Q: The target is a bacterial polymer biosynthesis protein of the WecB/TagA/CpsF family, from Hyphomicrobiales: MQEQHCEQHRDIMGIRVAALKWGDALRNVEEALNADGPQRIFNFLNANNANLAMRNQTYWQGLRRCEVLPDGVGVDIASRTLYGTAFPANLNGTDLIPAVLVHIERPLTIALIGARPEILAKALVNFQAATPWHRFHAVSDGYFDQADSEAVLDRLAELDPDITLVALGSPAQELWIDSHIRPGHGRVVFGVGALFDFVSGSVARAPKYFRDLRIEWLWRLIQEPSRLWRRYILGNPVFLFNLLRYKLAGTNRNNRIMA

The starting nanobody, numbered sequentially along its chain, is: QLQLVETGGGLVKPGGSLRLSCVVSGFGIKFAYMAWVRQAPGKELEWVSDIIANINDTYYADSVKGRFTISTDNAKNTLYLQMSSLKPEDTAVYYCARLKDFNSGDYDYWGQGTQVTVSS

Predicted starting complex, target first:
Amino acid sequence: MQEQHCEQHRDIMGIRVAALKWGDALRNVEEALNADGPQRIFNFLNANNANLAMRNQTYWQGLRRCEVLPDGVGVDIASRTLYGTAFPANLNGTDLIPAVLVHIERPLTIALIGARPEILAKALVNFQAATPWHRFHAVSDGYFDQADSEAVLDRLAELDPDITLVALGSPAQELWIDSHIRPGHGRVVFGVGALFDFVSGSVARAPKYFRDLRIEWLWRLIQEPSRLWRRYILGNPVFLFNLLRYKLAGTNRNNRIMA
Amino acid sequence: QLQLVETGGGLVKPGGSLRLSCVVSGFGIKFAYMAWVRQAPGKELEWVSDIIANINDTYYADSVKGRFTISTDNAKNTLYLQMSSLKPEDTAVYYCARLKDFNSGDYDYWGQGTQVTVSS
């Protein structure tokens, strides 16, 4: 059963990215929560983390130690370039996580880590209101000493949550999860970026049209163009260059970016 | 309480060197995305350099590349900017800041700044 889902992957610049339809992704997470198997850790890949992984071996290796889901138009362009077709679905965390919580009707214990204290508190209330059969615990805001995380990890272990949502922001959250999360800190763990900001209402969600076209980054740029210009405008040519380099070298898939 | 405190600014002659420090309290810088941003008199904020300390990933603005070096001391929770071959156009208030998430591009915490003046 689980083997069918794990075998549906595409190699995007040395990172195995799940190629799942929306419904299959929901069932995959549900199966992870019901099975007695190993802990499952999920992160999301967009053009920004792909660019970082191409130039930094430590970050790349971290992404290879977890399950990676496709997020946005950049990775769709990569999939079309490398495999001839886009990913079956945009499995971004800001849409996927609420869908998972609604989909699973049995009560779960969910740990929340990250964001400013006031954002975390609002997100907690809104999560609880939207899915009242689950139990949400605000384990920590995002302003603990991440290098000395013992207190946060002890609280996670005592809670023994079904799901742990880590909203420390990229790239900190992926690095922190890789360095510190162990069995007992959540059956299923997600690095969720700005999810709590959206759930709290402090950042507006893009209209569905933008999300369906996988261009939510453009909506963010329209909202605050002067603050986002470096990431979205300057980063696109770098991603495309890295993709072209990878495709031209792609017949040697056994040649790793760095050993 | 979260604090970013810059020190090390001052008056220096062209060609001189300074080392700016930013002591951080309230969060660990090891996993943070930290930056130096400057504002010259009458000008807009200009990004200078940033670092992800855990993976030693650094970037520099073209105007400072080869002259400035960003670094951290994670044990002291301190961010540094070593500035060499200083020019009058480097005169600015230098701010230490944290980038919240490289996907959002927002700086969520700023220091109060330290003045660097490069003049003969």

A: All structures and outcomes here are computed predictions, not experimental measurements.

Q: Does N103E render the binder less effective at binding the target?

A: Yes, it is predicted to be less effective. In the binder's CDR3 loop, Asn103 hydrogen-bonds to target Asn46 and Asn48 and, through its backbone, to Tyr232. The variant cannot be placed reliably, so its contacts are unknown. A longer, charged glutamate may fit poorly among these neutral amides.

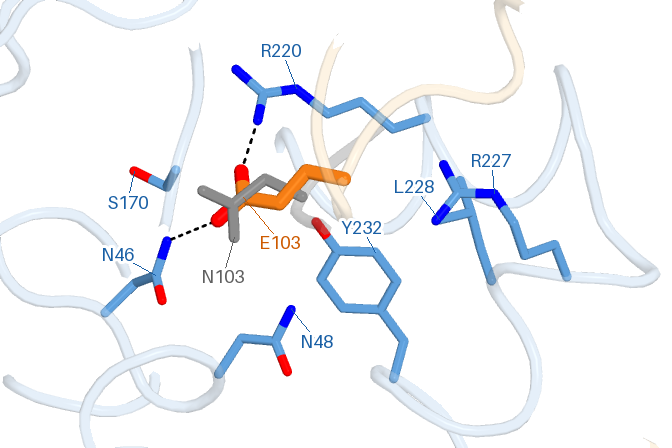
N103E near target Asn46, Asn48 and Tyr232, with the old side chain gray, the new one orange and target residues blue. These views use one predicted model apiece and draw its polar contacts as dashes; a bond that most other predictions lack is treated as absent in the text.

Q: Would D101N/N103L bind the target more weakly than the starting design, or more strongly?

A: More weakly, the prediction suggests. Binder Asp101 originally rests against target Gly169 and hydrogen-bonds to the Ser170 backbone. No dependable pose emerges for the variant. Leucine cannot make Asn103's side-chain hydrogen bonds, but either substitution could be responsible.

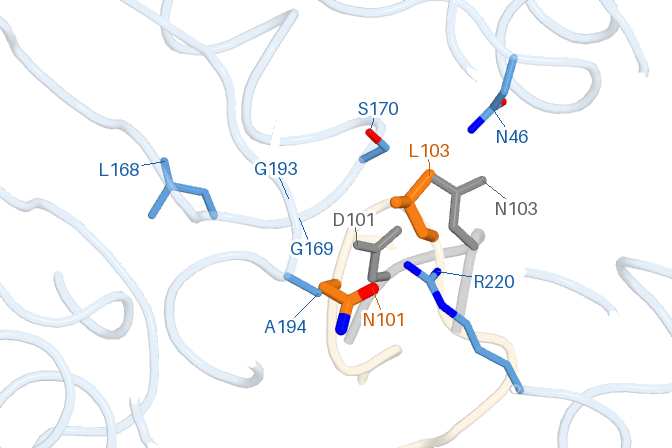
D101N/N103L laid onto the earlier design's pose, near target Asn46, Gly169 and Ser170.

Q: How does A32P alter the interaction between binder and target?

A: The predicted interaction is greatly enhanced, and this variant becomes the current lead. In CDR1, Ala32 has no steady target contact, and Pro32 only grazes target Ala172. Elsewhere, binder Tyr33 trades hydrogen bonds with target Arg230 and Arg231 for one with Arg55, binder Ile55 meets target Tyr59, and binder Leu2 leaves target Tyr143. Proline restricts the backbone, so it may help by holding the loop in a favorable shape.

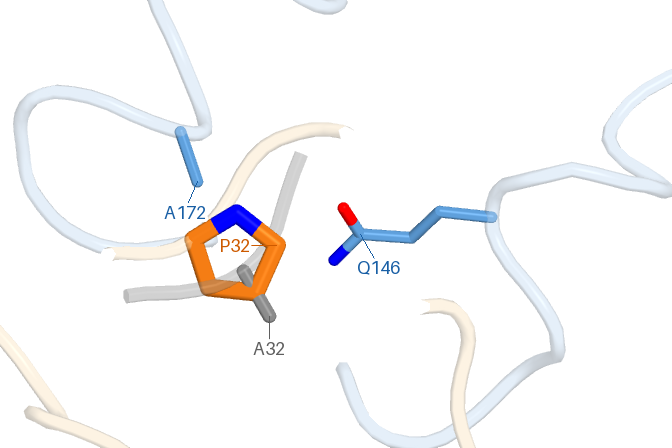
A32P beside target Gln146 and Ala172.

Q: How should Y33S/F102I be ranked against the current lead?

A: Above it in predicted binding, so both substitutions are carried forward with A32P. Binder Ser33 gives up tyrosine's contacts with target Arg55 and Pro171. In CDR3, Ile102 keeps phenylalanine's packing against target Asn48 and Ser170 and the backbone-to-backbone hydrogen bond with Ser170, but loses Asn49, Leu52 and Pro171. Lost contacts do not explain a gain, though smaller side chains might ease crowding. Neither substitution can be credited alone.

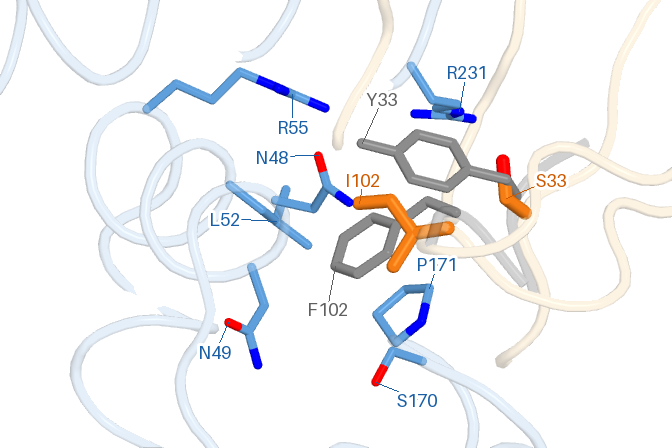
Y33S/F102I near target Asn48, Arg55, Ser170 and Pro171.

Q: Should N54D be considered a gain-of-binding variant?

A: No, predicted binding is about the same, and the current lead stays. Asn54 in CDR2 lies against target Leu175, whereas aspartate only brushes Leu175 and Ser179. Binder Asp101 also gains contact with target Ser170. The asparagine's packing seems dispensable.

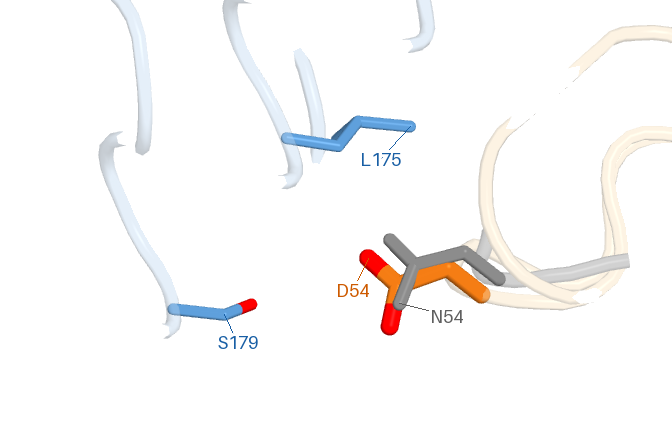
N54D beside target Leu175 and Ser179.

Q: Does I102E/N103G make the binder less effective?

A: Yes, far less effective in the prediction. Binder Glu102 keeps the backbone bond to target Ser170 and adds a salt bridge and a backbone hydrogen bond to Arg231, but loses isoleucine's packing. Binder Gly103 retains the backbone bond to target Tyr232 while dropping the bonds to Asn46 and Asn48. The new charge pair apparently cannot repay those losses, and glycine may also loosen the loop.

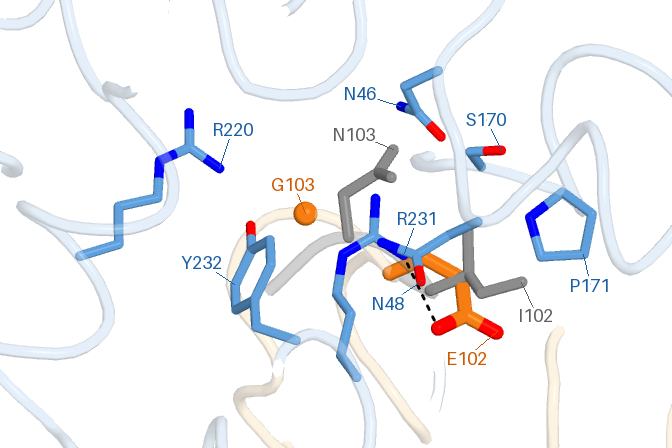
I102E/N103G near target Asn46, Asn48, Ser170 and Arg231.

Q: Would F31I/N103L bind more weakly than the current lead, or more strongly?

A: It is expected to bind much more weakly. Phe31 in CDR1 nestles against target Gln146 and Ala147 and the helical residues Ala172, Leu175, Trp176, Ser179 and His180. The variant's placement is too uncertain to assign contacts. It removes both that aromatic ring and binder Asn103's amide, plausibly weakening two anchors at once.

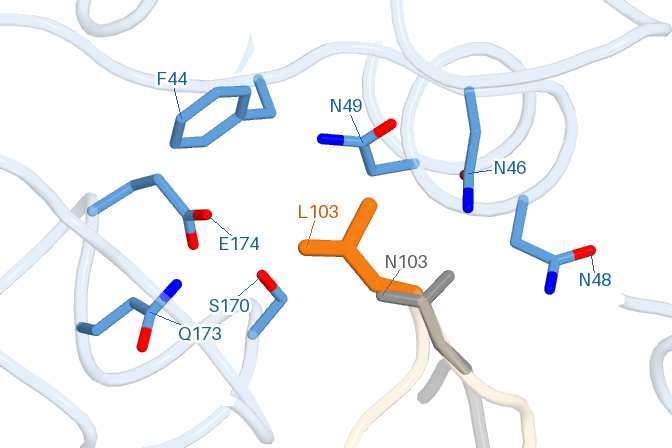
N103L near target Asn46, Asn48 and Ser170.

Q: What does I55F/N103D do to the interaction?

A: The modelled interaction is greatly diminished. In CDR2, Phe55 keeps isoleucine's packing against target Leu52, Asn56, Thr58 and Leu175 and adds Tyr59, but loses a backbone hydrogen bond to Asn56. Binder Asp103 keeps all of asparagine's hydrogen-bond partners. These contacts hardly explain so large a drop; the ring's bulk or a partly buried charge might contribute.

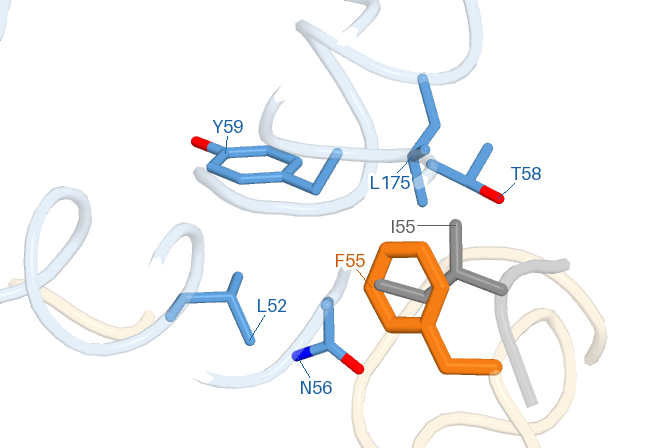
I55F among target Leu52, Asn56, Thr58, Tyr59 and Leu175.

Q: Where should L99I rank against the current lead?

A: Below it in predicted binding. Both leucine and isoleucine at this CDR3 position only skim target Arg231, and binder Asp101 gains contact with target Ser170, so the contacts leave the loss unexplained. Isoleucine branches closer to the backbone, which could disturb the loop.

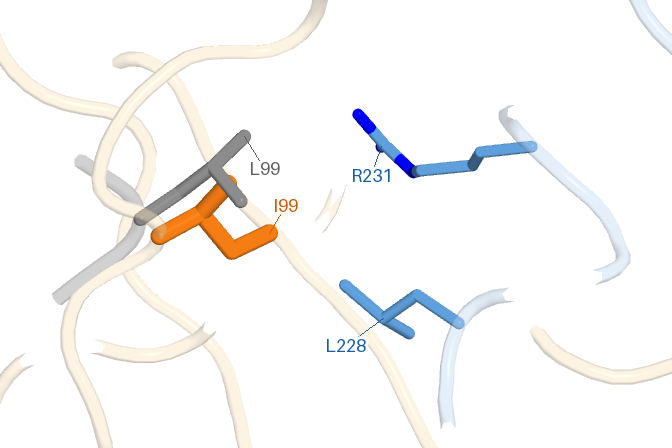
L99I near target Leu228 and Arg231.

Q: Does Y59W count as a gain-of-binding substitution?

A: No, its computed effect is roughly neutral, and it is not kept. Binder Tyr59 in CDR2 scarcely reaches target Arg230, while tryptophan lies against Arg55 and Arg231. Binder Phe27, Lys30 and Thr58 also gain contacts. Aromatic rings often pair well with arginine, yet the extra contact brings no evident advantage here.

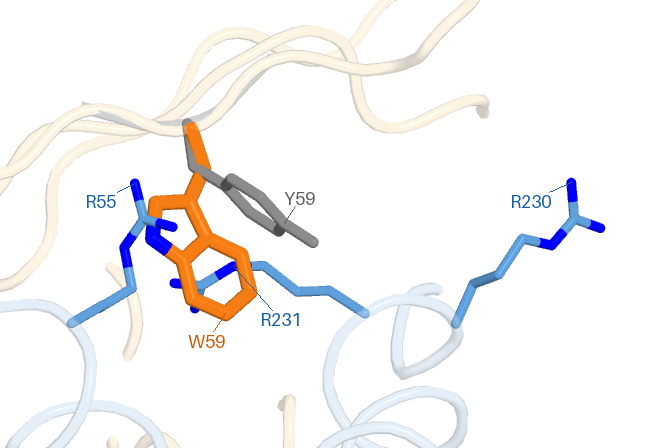
Y59W near target Arg55, Arg230 and Arg231.

Q: Does F31G/S104L render the binder less effective?

A: Yes, it is predicted to be far less effective. Binder Gly31 keeps only a glancing contact with target Ala172 from the broad patch that phenylalanine covers. In CDR3, Leu104 exchanges serine's faint contacts with target Leu228 and Tyr232 for packing against Ala194. Losing the ring is a plausible cause, although this step does not isolate it.

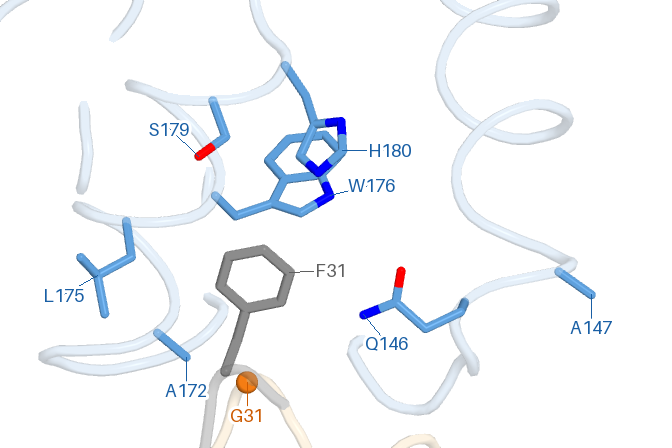
F31G beside target Gln146, Ala172, Leu175, Trp176 and His180.

Q: Would P32N bind more weakly than the current lead, or more strongly?

A: Far more weakly, according to the prediction. Binder Pro32 lightly touches target Gln146 and Ala172, and asparagine still grazes Ala172. With so little direct contact at stake, proline's advantage over both alanine and asparagine suggests that backbone shape matters here, perhaps for positioning neighboring Phe31.

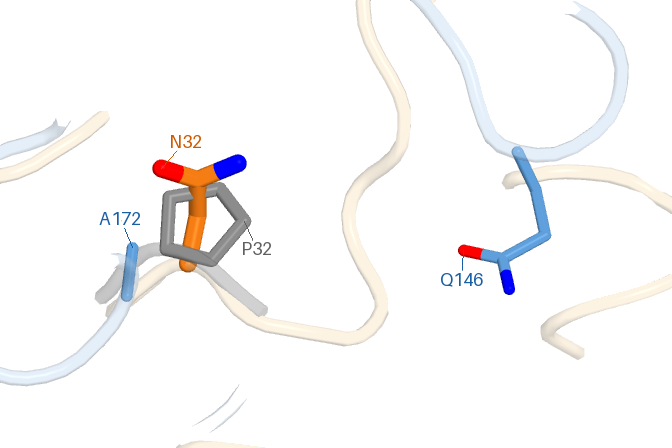
P32N beside target Gln146 and Ala172.

Q: How does L99E/I102K alter the interaction?

A: The predicted interaction is diminished. Binder Glu99 brushes target Arg230 in place of Arg231. Binder Lys102 keeps the backbone bond to target Ser170 and adds one to Asn48, but loses isoleucine's packing. Although binder Tyr59 and Arg98 gain hydrogen bonds, Ile52 and Asp101 lose packing contacts, and Asn103 loses its bond to target Asn46. Either new charge may unsettle CDR3.

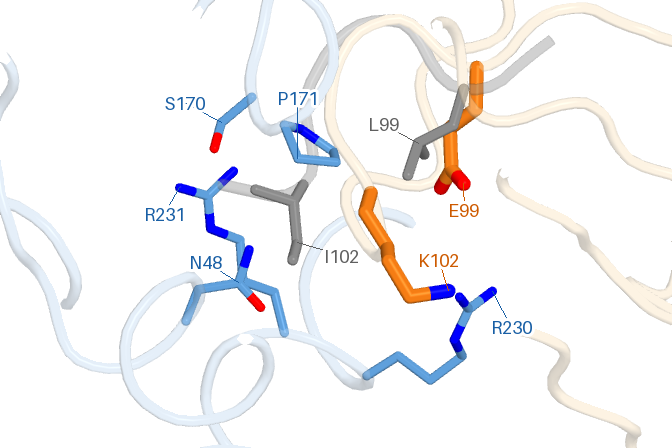
L99E/I102K near target Asn48, Ser170, Arg230 and Arg231.

Q: How should I52L/N103H be ranked against the current lead?

A: Far below it in expected binding. Ile52 in CDR2 sits against target Leu52 and Pro171, and the variant has no trustworthy pose for comparison. Histidine's ring may not fit where binder Asn103 bonds, though reshaping the side chain at binder position 52 could also matter.

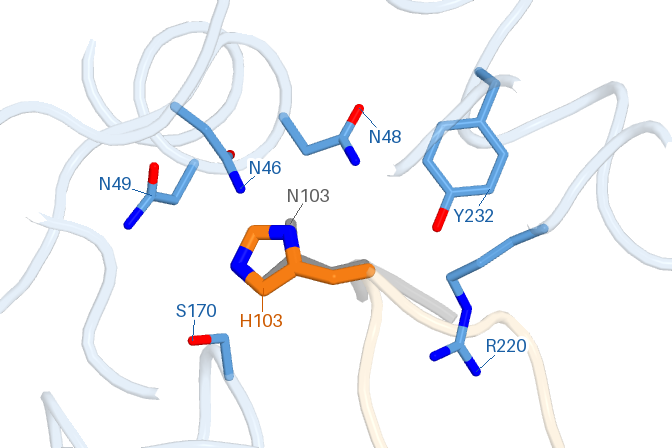
N103H near target Asn46, Asn48 and Tyr232.

Q: Should F31Y/G105D be considered a gain-of-binding variant?

A: No, predicted binding is roughly level, so the current lead stands. Binder Tyr31 preserves most of phenylalanine's packing, losing target Ala147 but adding a hydrogen bond to His180. In CDR3, Asp105, like glycine, only skirts target Arg227, Leu228 and Arg231, and now also Trp229. Keeping an aromatic ring at position 31 probably preserves the fit.

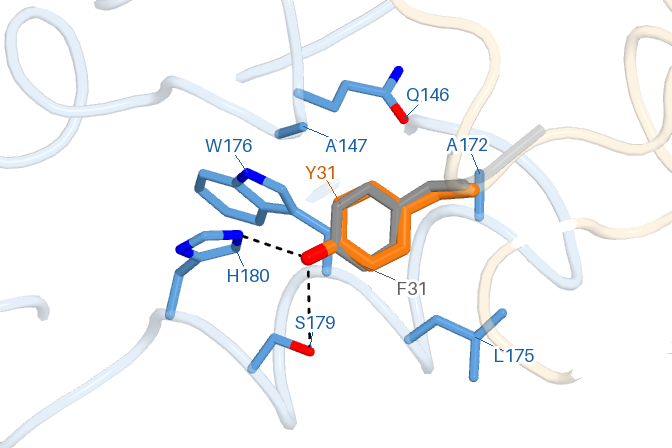
F31Y among target Gln146, Leu175, Trp176 and His180.

Q: Which design is best overall?

A: It is A32P/Y33S/F102I, predicted to bind far better than the start, with moderate confidence in its interface: QLQLVETGGGLVKPGGSLRLSCVVSGFGIKFPSMAWVRQAPGKELEWVSDIIANINDTYYADSVKGRFTISTDNAKNTLYLQMSSLKPEDTAVYYCARLKDINSGDYDYWGQGTQVTVSS

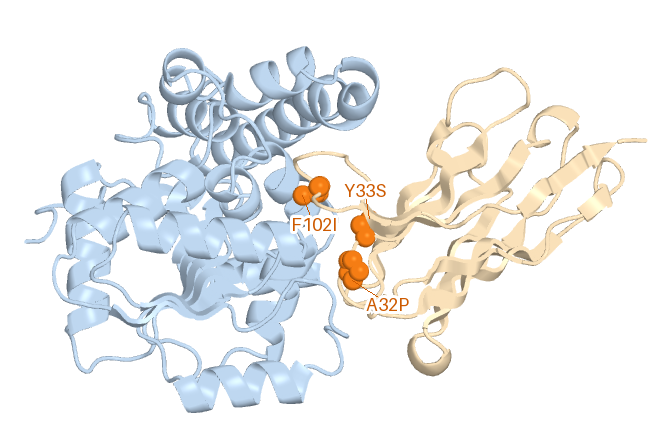
The final complex, with the target pale blue, the binder pale orange and the A32P/Y33S/F102I side chains as orange spheres.

Q: What does this target want from a binder?

A: The predictions favor proline at binder position 32, next to an aromatic residue at 31 that covers the target helix around Leu175 and Trp176. In CDR3, they favor Asn103 facing target Asn46 and Asn48: every variant replacing it fares worse, though only N103E isolates the position. They also prefer binder Leu99 and the pairing of Ser33 with Ile102, whose backbone bonds to target Ser170.

Binder Ile52 and Ile55 supply nonpolar packing around target Leu52. Salt bridges join binder Asp50, Asp57, Lys100 and Asp106 to target Arg230, Arg55, Asp197 and Arg227 respectively, although no step tests them.

The predictions disfavor variants that remove the ring at 31 or put a charge at 102, with the caution that both come only in paired substitutions. Added contacts alone are a poor guide to predicted binding here, where loop shape and close polar fit appear to matter more.